# A minibinder against a bacterial PIN domain-containing protein

The starting design is a 72-residue, four-helix minibinder. Its first two helices lie against helices of the target, a bacterial PIN domain-containing protein, while its loops and later helices add further contacts.

Target sequence: MVYAVIDTNIFVSAFITKNATASTRRVINSLFAGKIKPLYNDEIIEEYSEVLHRSKFHLADKDIQRLLYFIQINGIDSSRFPYDGDMPDEDDRVFYEVALSEEDSFLVTGNLKHFPKTPKVVTASQMMEILDYGE

Starting design: SREEIIELLVSLIMNFNSLPKEERKKIRKEFLADWEANGDGDDDGDIEADRYGDDDDELMTPEELRARLRAA

The two are predicted to dock like this:
């Protein structure tokens, strides 16, 4: 069991990629299989909803709602541990701070340059390595 | 249930795949550009197919998607 905050771009990649073996799709499938315990708060859920409802992605409202419900009932409603460093995108701060609230958790993101360089912040490929070797 | 979750992921993927090919290509190109600008390149190999992918529509059927998701 791995605890992680999932950056919104991981979901977007998993849903729109044509690569059947993409690491982002593998991460989301692992989340759905119960191998990843998602950390979230209200602000994170609101961002998931806002981004995934963008019409260009052509995702059905009923499916987005089911995804958000799954995350909320299977994950951990988490607090934020304050981080006062510079963030290139201020909307990313909540993701990192929620990950900081649990010492043994990760943040899975495609925007690695947006976050402090730390073993906690990982790519989808790195997350799959952790899951594969942590068996 | 595991089957309900597999159907959810299939539904999300198939809804996007229902868009015209040129629209999917445009959206993927835009997303990849943002990904590369903000990422470290570690996952670039996984999404490289989205950048240079053939316009040929080799999308998986729902049945093929289910099979891969169950196997993973």
């Amino acid at each position: 069991m791995v605890y992680a905050v999932i950056d919104t771009n991981i979901f977007v990649s998993a849903f729109i990629t044509k690569n059947a073996t993409a690491s982002t799709r593998r991460v989301i499938n692992s989340l759905f299989a119960g191998k990843i315990k998602p950390l979230y708060n209200d602000e994170i859920i609101e961002e998931y909803s806002e981004v995934l409802h963008r019409s260009k992605f052509h995702l059905a409202d009923k499916d987005i709602q089911r995804l958000l419900y799954f995350i909320q009932i299977n994950g951990i409603d988490s607090s934020r541990f304050p981080y006062d460093g510079d963030m290139p995108d201020e909307d990313d701060r909540v993701f990192y701070e929620v990950a900081l609230s649990e010492e043994d958790s990760f943040l899975v993101t495609g925007n690695l340059k947006h976050f402090p360089k730390t073993p906690k912040v990982v790519t989808a490929s790195q997350m799959m390595e952790i899951l594969d070797y942590g068996e | 249930s595991r089957e309900e979750i597999i159907e959810l992921l299939v539904s999300l993927i198939m809804n996007f795949n229902s868009l015209p090919k040129e629209e999917r290509k445009k959206i993927r190109k835009e997303f990849l550009a943002d990904w590369e600008a903000n990422g470290d390149g570690d996952d670039d190999g996984d999404i490289e197919a989205d950048r240079y992918g053939d316009d040929d529509d080799e999308l998986m059927t729902p049945e093929e998607l289910r099979a891969r998701l169950r196997a993973a």

All structures, and all judgments of whether binding rises, falls or holds, are computed rather than measured. Each mutant is made from the parent, the best binder so far, and its mutations are kept only where stated.

## Ile5→Met

Ile5, in binder helix 1, rests against target Phe32 and Phe70. Should methionine here bind worse than the parent?

No, it is predicted to bind better, and this mutant becomes the parent. Met5 touches the same rings, so its flexible chain may simply fit them more comfortably.

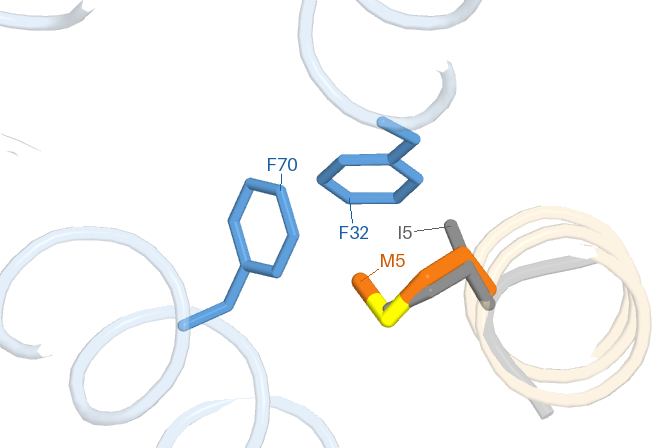
Ile5→Met, with the old side chain gray, the new one orange, and target Phe32 and Phe70 blue. Here and below, any dashes link polar atoms that lie close in one sampled model; the text goes by what most predictions agree on, which may be fewer bonds.

## Leu32→Phe/Leu69→Phe

Binder Leu32, in helix 2, has no lasting contact, while Leu69, in helix 4, meets target Asn29. Would we regret ordering phenylalanine at both?

No, predicted binding improves, and both are carried forward. Binder Phe32 covers target Ser13, Ile16 and Thr17, and Phe69 adds target Arg25. The rings probably fill unused space, though neither can be credited alone.

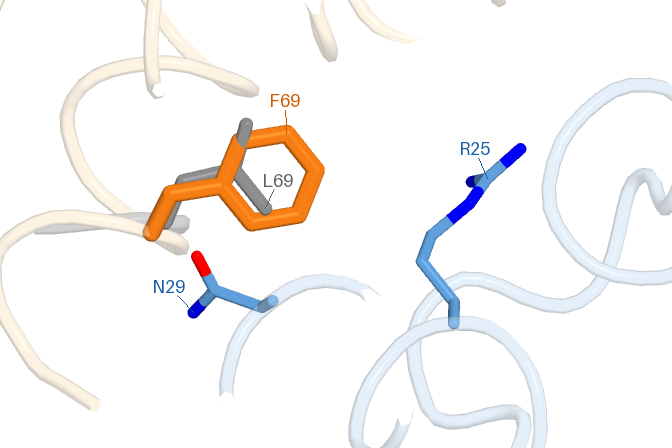
Leu69→Phe beside target Arg25 and Asn29.

## Arg68→Leu

Arg68, in binder helix 4, grazes target Ala20 and Thr21. How should leucine rank against the parent?

Level, by prediction. Leu68 leans on target Ala20, apparently too minor a contact to matter.

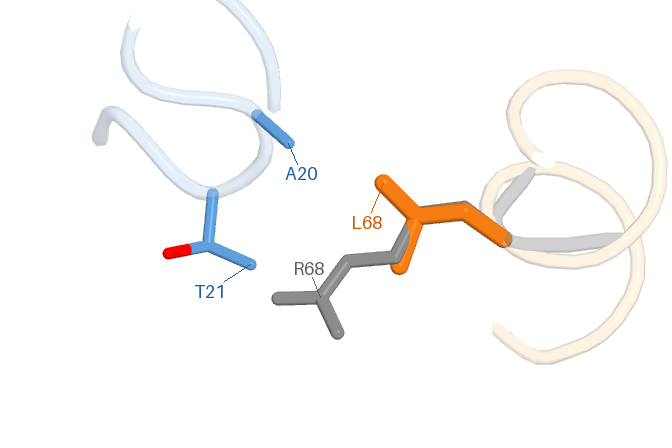
Arg68→Leu near target Ala20 and Thr21.

## Leu9→Ile/Phe31→Tyr

Binder Leu9 (helix 1) touches target Phe15, Asn29 and Phe32; binder Phe31 (helix 2) covers target Asn9, Val12, Ser13 and Ile16. Suppose both mutations are present: is the binder poorer?

Yes, it is computed to be poorer. Ile9 trades target Phe15 and Asn29 for Ile28, and Tyr31 trades target Ser13 for Phe57. Either the shifted branch or the added hydroxyl could disturb the packing.

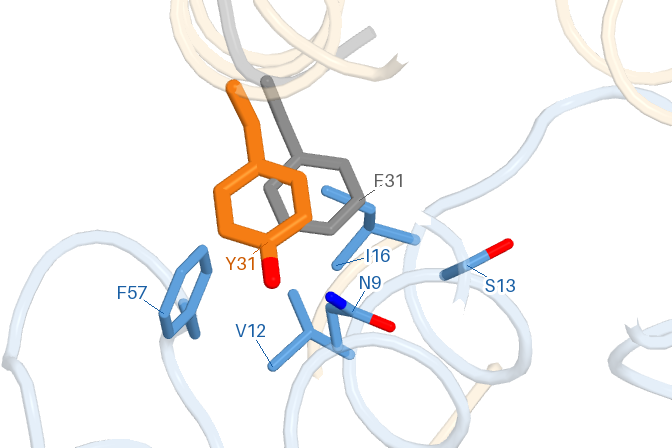
Phe31→Tyr among target Asn9, Val12, Ser13, Ile16 and Phe57.

## Phe32→Tyr/Asp43→Ala

Binder Phe32 covers target Ser13, Ile16 and Thr17, and Asp43, in a binder loop, hydrogen-bonds to target Ser125. Should this mutant bind worse?

Yes, worse binding is expected. Tyr32 hydrogen-bonds to target Ser13 but leaves Ile16 and Thr17, while Ala43 has no stable partner. The new bond may not repay the lost contacts.

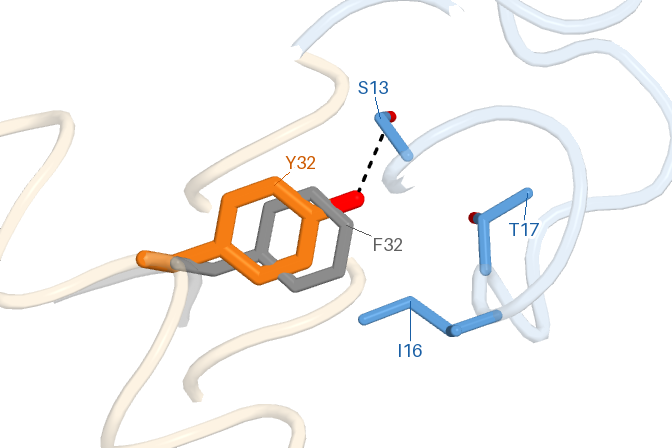
Phe32→Tyr beside target Ser13, Ile16 and Thr17.

## Ala49→Gly

Ala49, in binder helix 3, touches target Lys18. Is glycine a choice we would regret?

Not really; modelled binding is unchanged. Gly49 only brushes that lysine, suggesting that the methyl group contributes little.

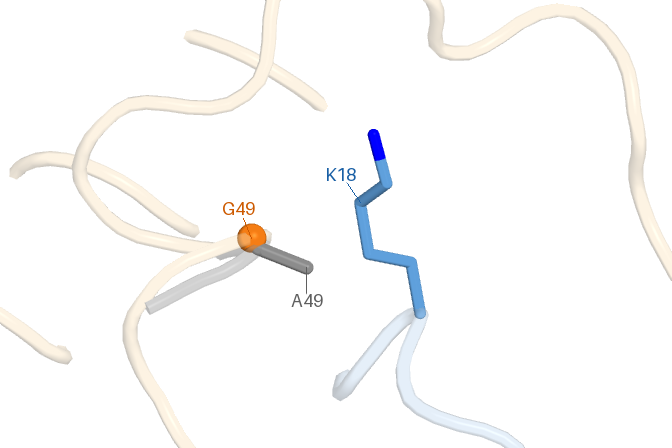
Ala49→Gly next to target Lys18.

## Phe16→Leu

Phe16, in binder helix 1, sits against target Ile16 and Phe57. Where should leucine rank?

Below the parent in predicted binding. Leu16 keeps target Ile16 but loses Phe57, so spanning both probably takes the larger ring.

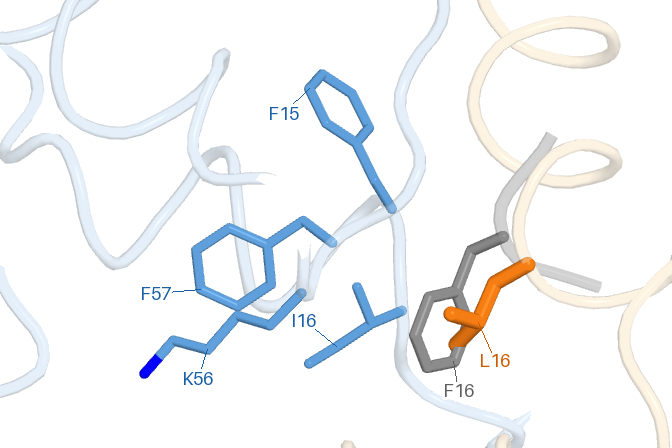
Phe16→Leu with target Phe15, Ile16, Lys56 and Phe57.

## Asp56→Pro/Phe69→Trp

Binder loop residue Asp56 skims target Lys18; binder Phe69 lies on target Arg25 and Asn29. Would these mutations make a poorer binder?

Yes, a far poorer one by prediction. Pro56 stays marginal, and Trp69 keeps both neighbours but loses the backbone hydrogen bond to target Asn29. Proline may strain the loop, or tryptophan may displace helix 4.

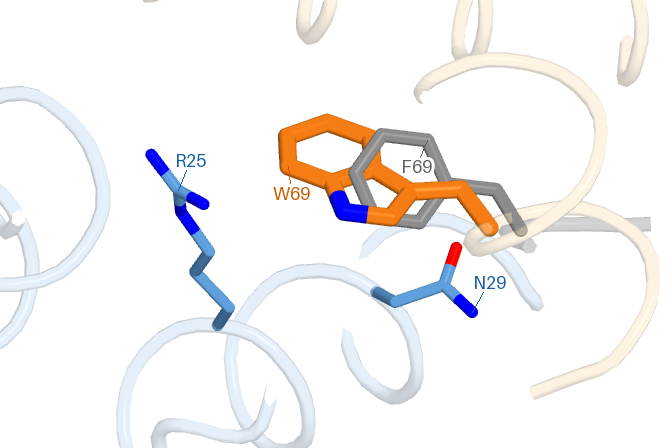
Phe69→Trp beside target Arg25 and Asn29.

## Asp43→Thr

Binder Asp43 hydrogen-bonds to target Ser125. Should threonine bind worse?

No, it is expected to bind about as well. Thr43 loses the contact, but binder Asp44 takes over the bond, perhaps compensating.

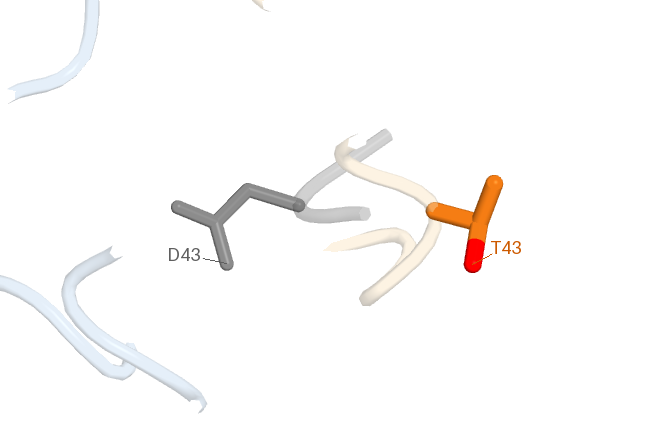
Asp43→Thr, with the old binder laid onto the new pose and no target residue close enough to draw.

## Asp42→Glu

In the same binder loop, Asp42 touches and hydrogen-bonds to target Thr123. Would we regret ordering glutamate?

Not really; computed binding holds. The longer side chain bonds to target Gln126 instead, apparently an even exchange.

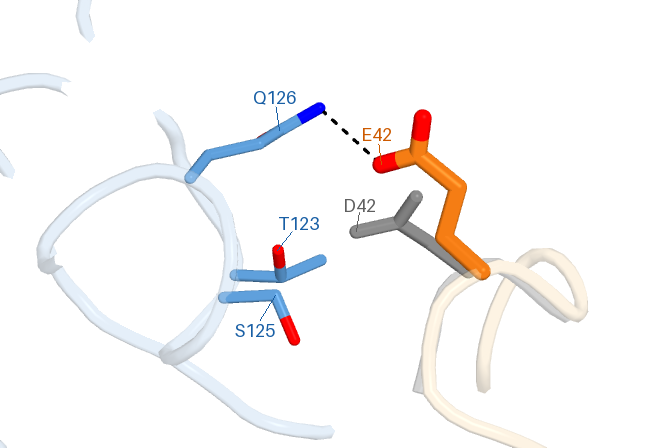
Asp42→Glu near target Thr123, Ser125 and Gln126.

## Asp43→Glu

This mutation lengthens binder Asp43, the partner of target Ser125. How should it rank?

Level with the parent in the modelling. Glu43 meets target Thr123 and Ala124 and bonds to the backbone of Ala124 and Ser125. Such bonds may gain little over bonds to water.

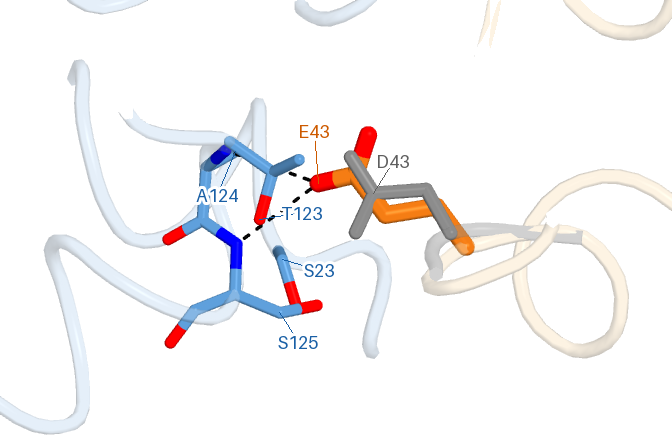
Asp43→Glu with target Ser23, Thr123, Ala124 and Ser125.

## Ile27→Val

Ile27, in binder helix 2, contacts target Lys56 and Phe57. Suppose valine replaces it: does binding suffer?

No, it is predicted to be about as good. Val27 reaches both residues, so the extra carbon seems dispensable.

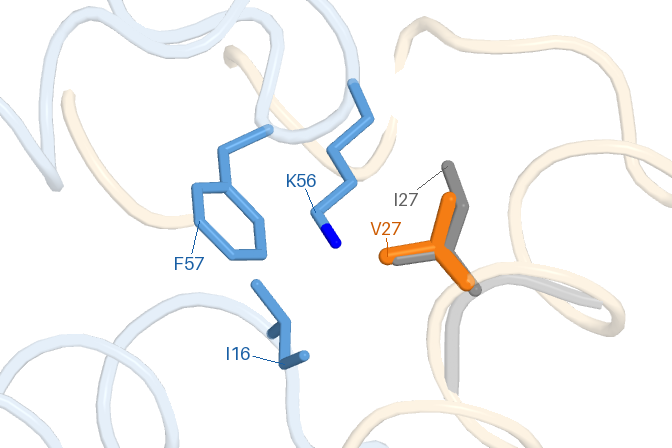
Ile27→Val beside target Ile16, Lys56 and Phe57.

## Asp42→Ala/Asp43→Ala

These binder aspartates hydrogen-bond to target Thr123 and Ser125. Should the double alanine mutant bind worse?

No, its computed binding is about the same. Neither alanine holds a contact, so those bonds appear optional. This also points to tyrosine as the likelier problem in Phe32→Tyr/Asp43→Ala.

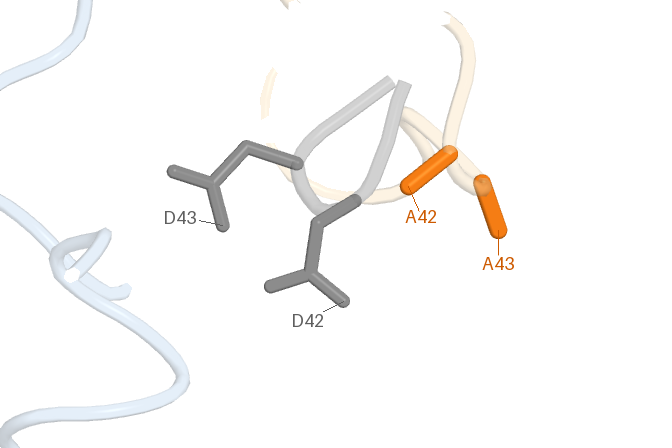
Asp42→Ala/Asp43→Ala, with the old binder laid onto the new pose and no target residue near enough to show.

## Phe31→Gln/Phe32→Ile

Together, these binder rings cover target Asn9, Val12, Ser13, Ile16 and Thr17. Would we regret replacing them?

Probably; predicted binding gets worse. Gln31 touches target Ile16 and Phe57, and Ile32 finds no steady partner. Lost aromatic packing is the likely cost, though each mutation's share is unknown.

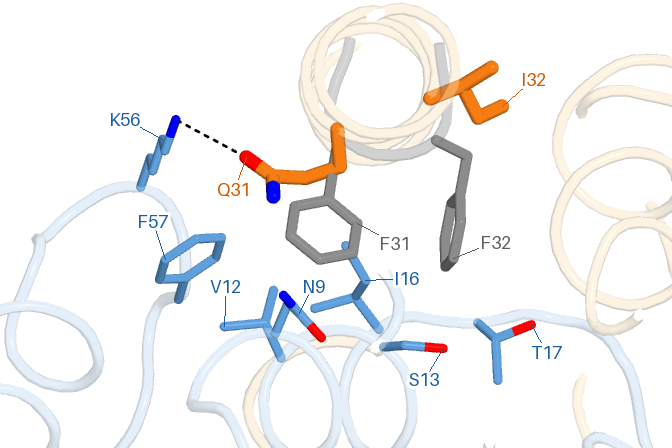
Phe31→Gln/Phe32→Ile with target residues including Val12, Ser13, Ile16 and Phe57.

## Leu12→Trp/Phe31→Lys

Leu12, in binder helix 1, meets target Phe15 and Asp63, while binder Phe31 covers the patch around target Val12. Where should this mutant rank?

Far below the parent, by prediction. Trp12 adds target Leu52, Leu59, Ile64 and Leu67, but other helix 1 contacts break, suggesting crowding. Lys31 hydrogen-bonds to target Asn9 yet sits near target Arg54, whose like charge may repel it.

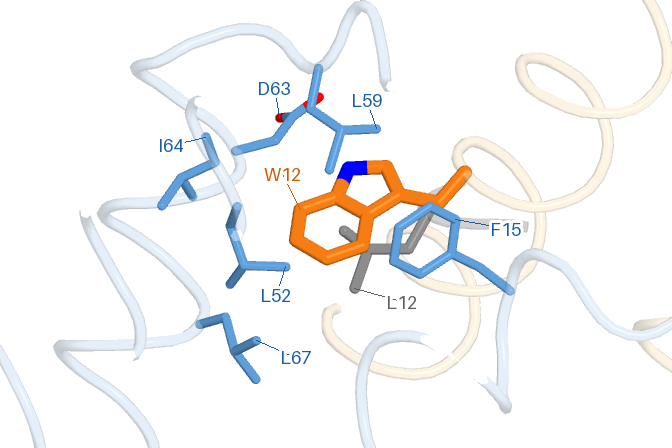
Leu12→Trp among target Phe15, Leu52, Leu59, Asp63, Ile64 and Leu67.

## Leu9→Phe/Ile27→Ala

Binder Leu9 touches target Phe15, Asn29 and Phe32; binder Ile27 touches target Lys56 and Phe57. With both mutated, is the binder poorer?

No, it is modelled as about equally good. Phe9 adds target Ala14, Arg25 and Ile28, while Ala27 nearly loses touch. A gain may offset a loss, or both may be neutral.

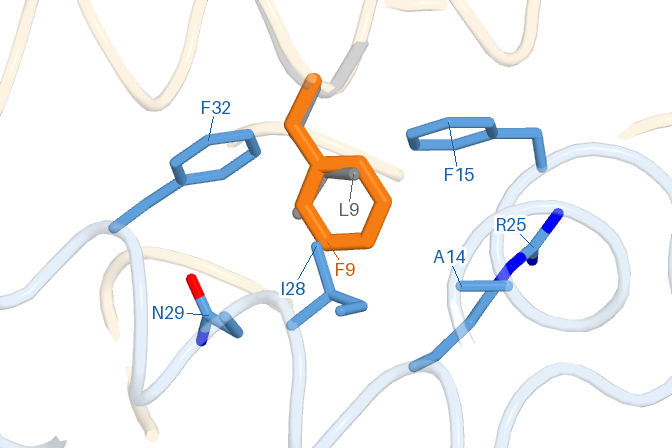
Leu9→Phe among target Ala14, Phe15, Arg25, Ile28, Asn29 and Phe32.

## Ile13→Met

Ile13, in binder helix 1, rests on target Arg25. Should methionine bind worse?

Yes, it is predicted to. Met13 keeps that contact and adds target Phe15, while binder Asn15 and Met60 lose packing elsewhere. The contacts offer no clear explanation.

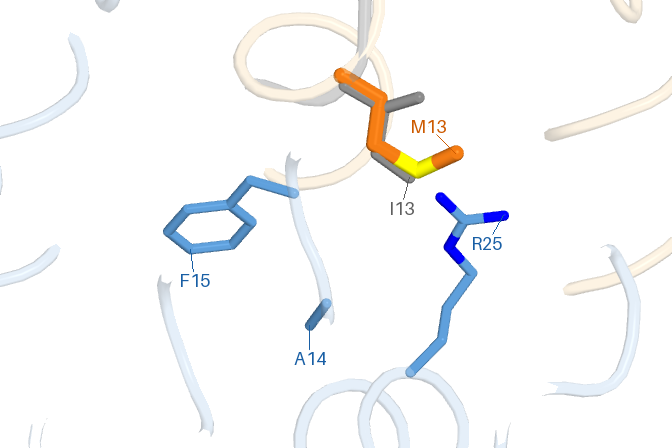
Ile13→Met near target Ala14, Phe15 and Arg25.

## Met5→Ile/Phe16→Leu

Binder Met5 meets target Phe32 and Phe70; binder Phe16 spans target Ile16 and Phe57. Is this an order we would regret?

Probably; computed binding is far worse. Ile5 keeps both partners, and Leu16 again loses target Phe57. The drop exceeds that of Phe16→Leu alone, consistent with methionine fitting position 5 better.

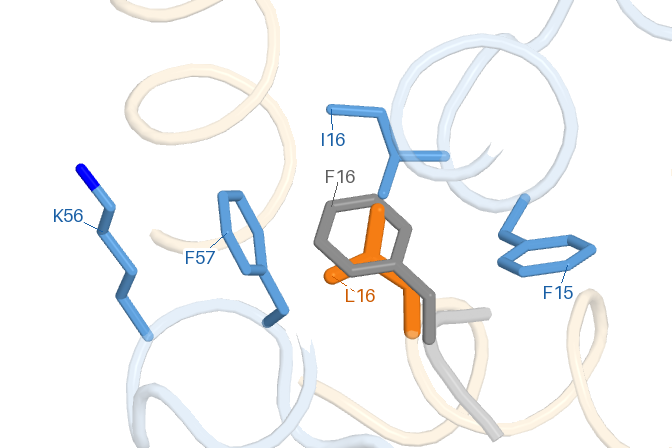
Phe16→Leu beside target Phe15, Ile16, Lys56 and Phe57.

## Leu12→Trp

Here only binder Leu12, against target Phe15 and Asp63, changes. How should tryptophan rank?

Far below the parent in predicted binding. Trp12 again reaches target Leu52, Leu59, Ile64 and Leu67, but binder Leu8 loses target Phe32 and Arg66, and binder Arg2 loses its bond to target Asn29. The bulky ring probably shifts helix 1, and it does harm even without Phe31→Lys.

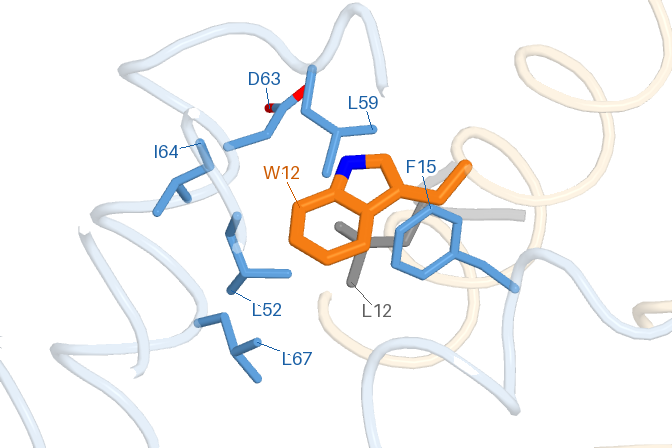
Leu12→Trp with target Phe15, Leu52, Leu59, Asp63, Ile64 and Leu67.

## What this target wants from a binder

The best design carries Ile5→Met/Leu32→Phe/Leu69→Phe. It is predicted to bind far better than the start, with a confidently modelled interface.

Final sequence: SREEMIELLVSLIMNFNSLPKEERKKIRKEFFADWEANGDGDDDGDIEADRYGDDDDELMTPEELRARFRAA

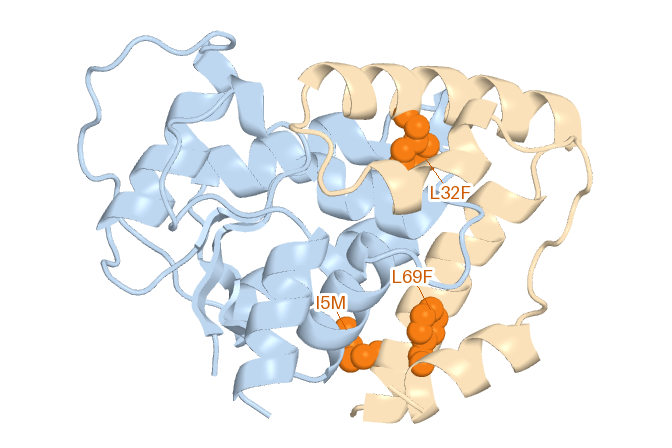
The final complex, with the target pale blue, the binder pale orange and side chains that differ from the start as orange spheres.

The predictions favor well-fitted hydrophobic side chains on the binder's first two helices. In helix 1, these are Met5 against target Phe32 and Phe70, Leu12 against target Phe15, Ile13 against target Arg25, and Phe16 across target Ile16 and Phe57. They also favor phenylalanine at binder positions 31 and 32, over target Ser13 and Ile16, and at 69, beside target Arg25 and Asn29, although that evidence comes from paired mutations.

Binder positions 42, 43, 49 and 68 tolerate the substitutions tried, and position 27 accepts valine. The predictions disfavor tryptophan at 12 strongly, and also leucine at 16 and methionine at 13. Mutants with polar groups at 31 or 32, or with Asp56→Pro/Phe69→Trp, fall behind as well. Throughout, a side chain's fit appears to matter more than how many residues it touches.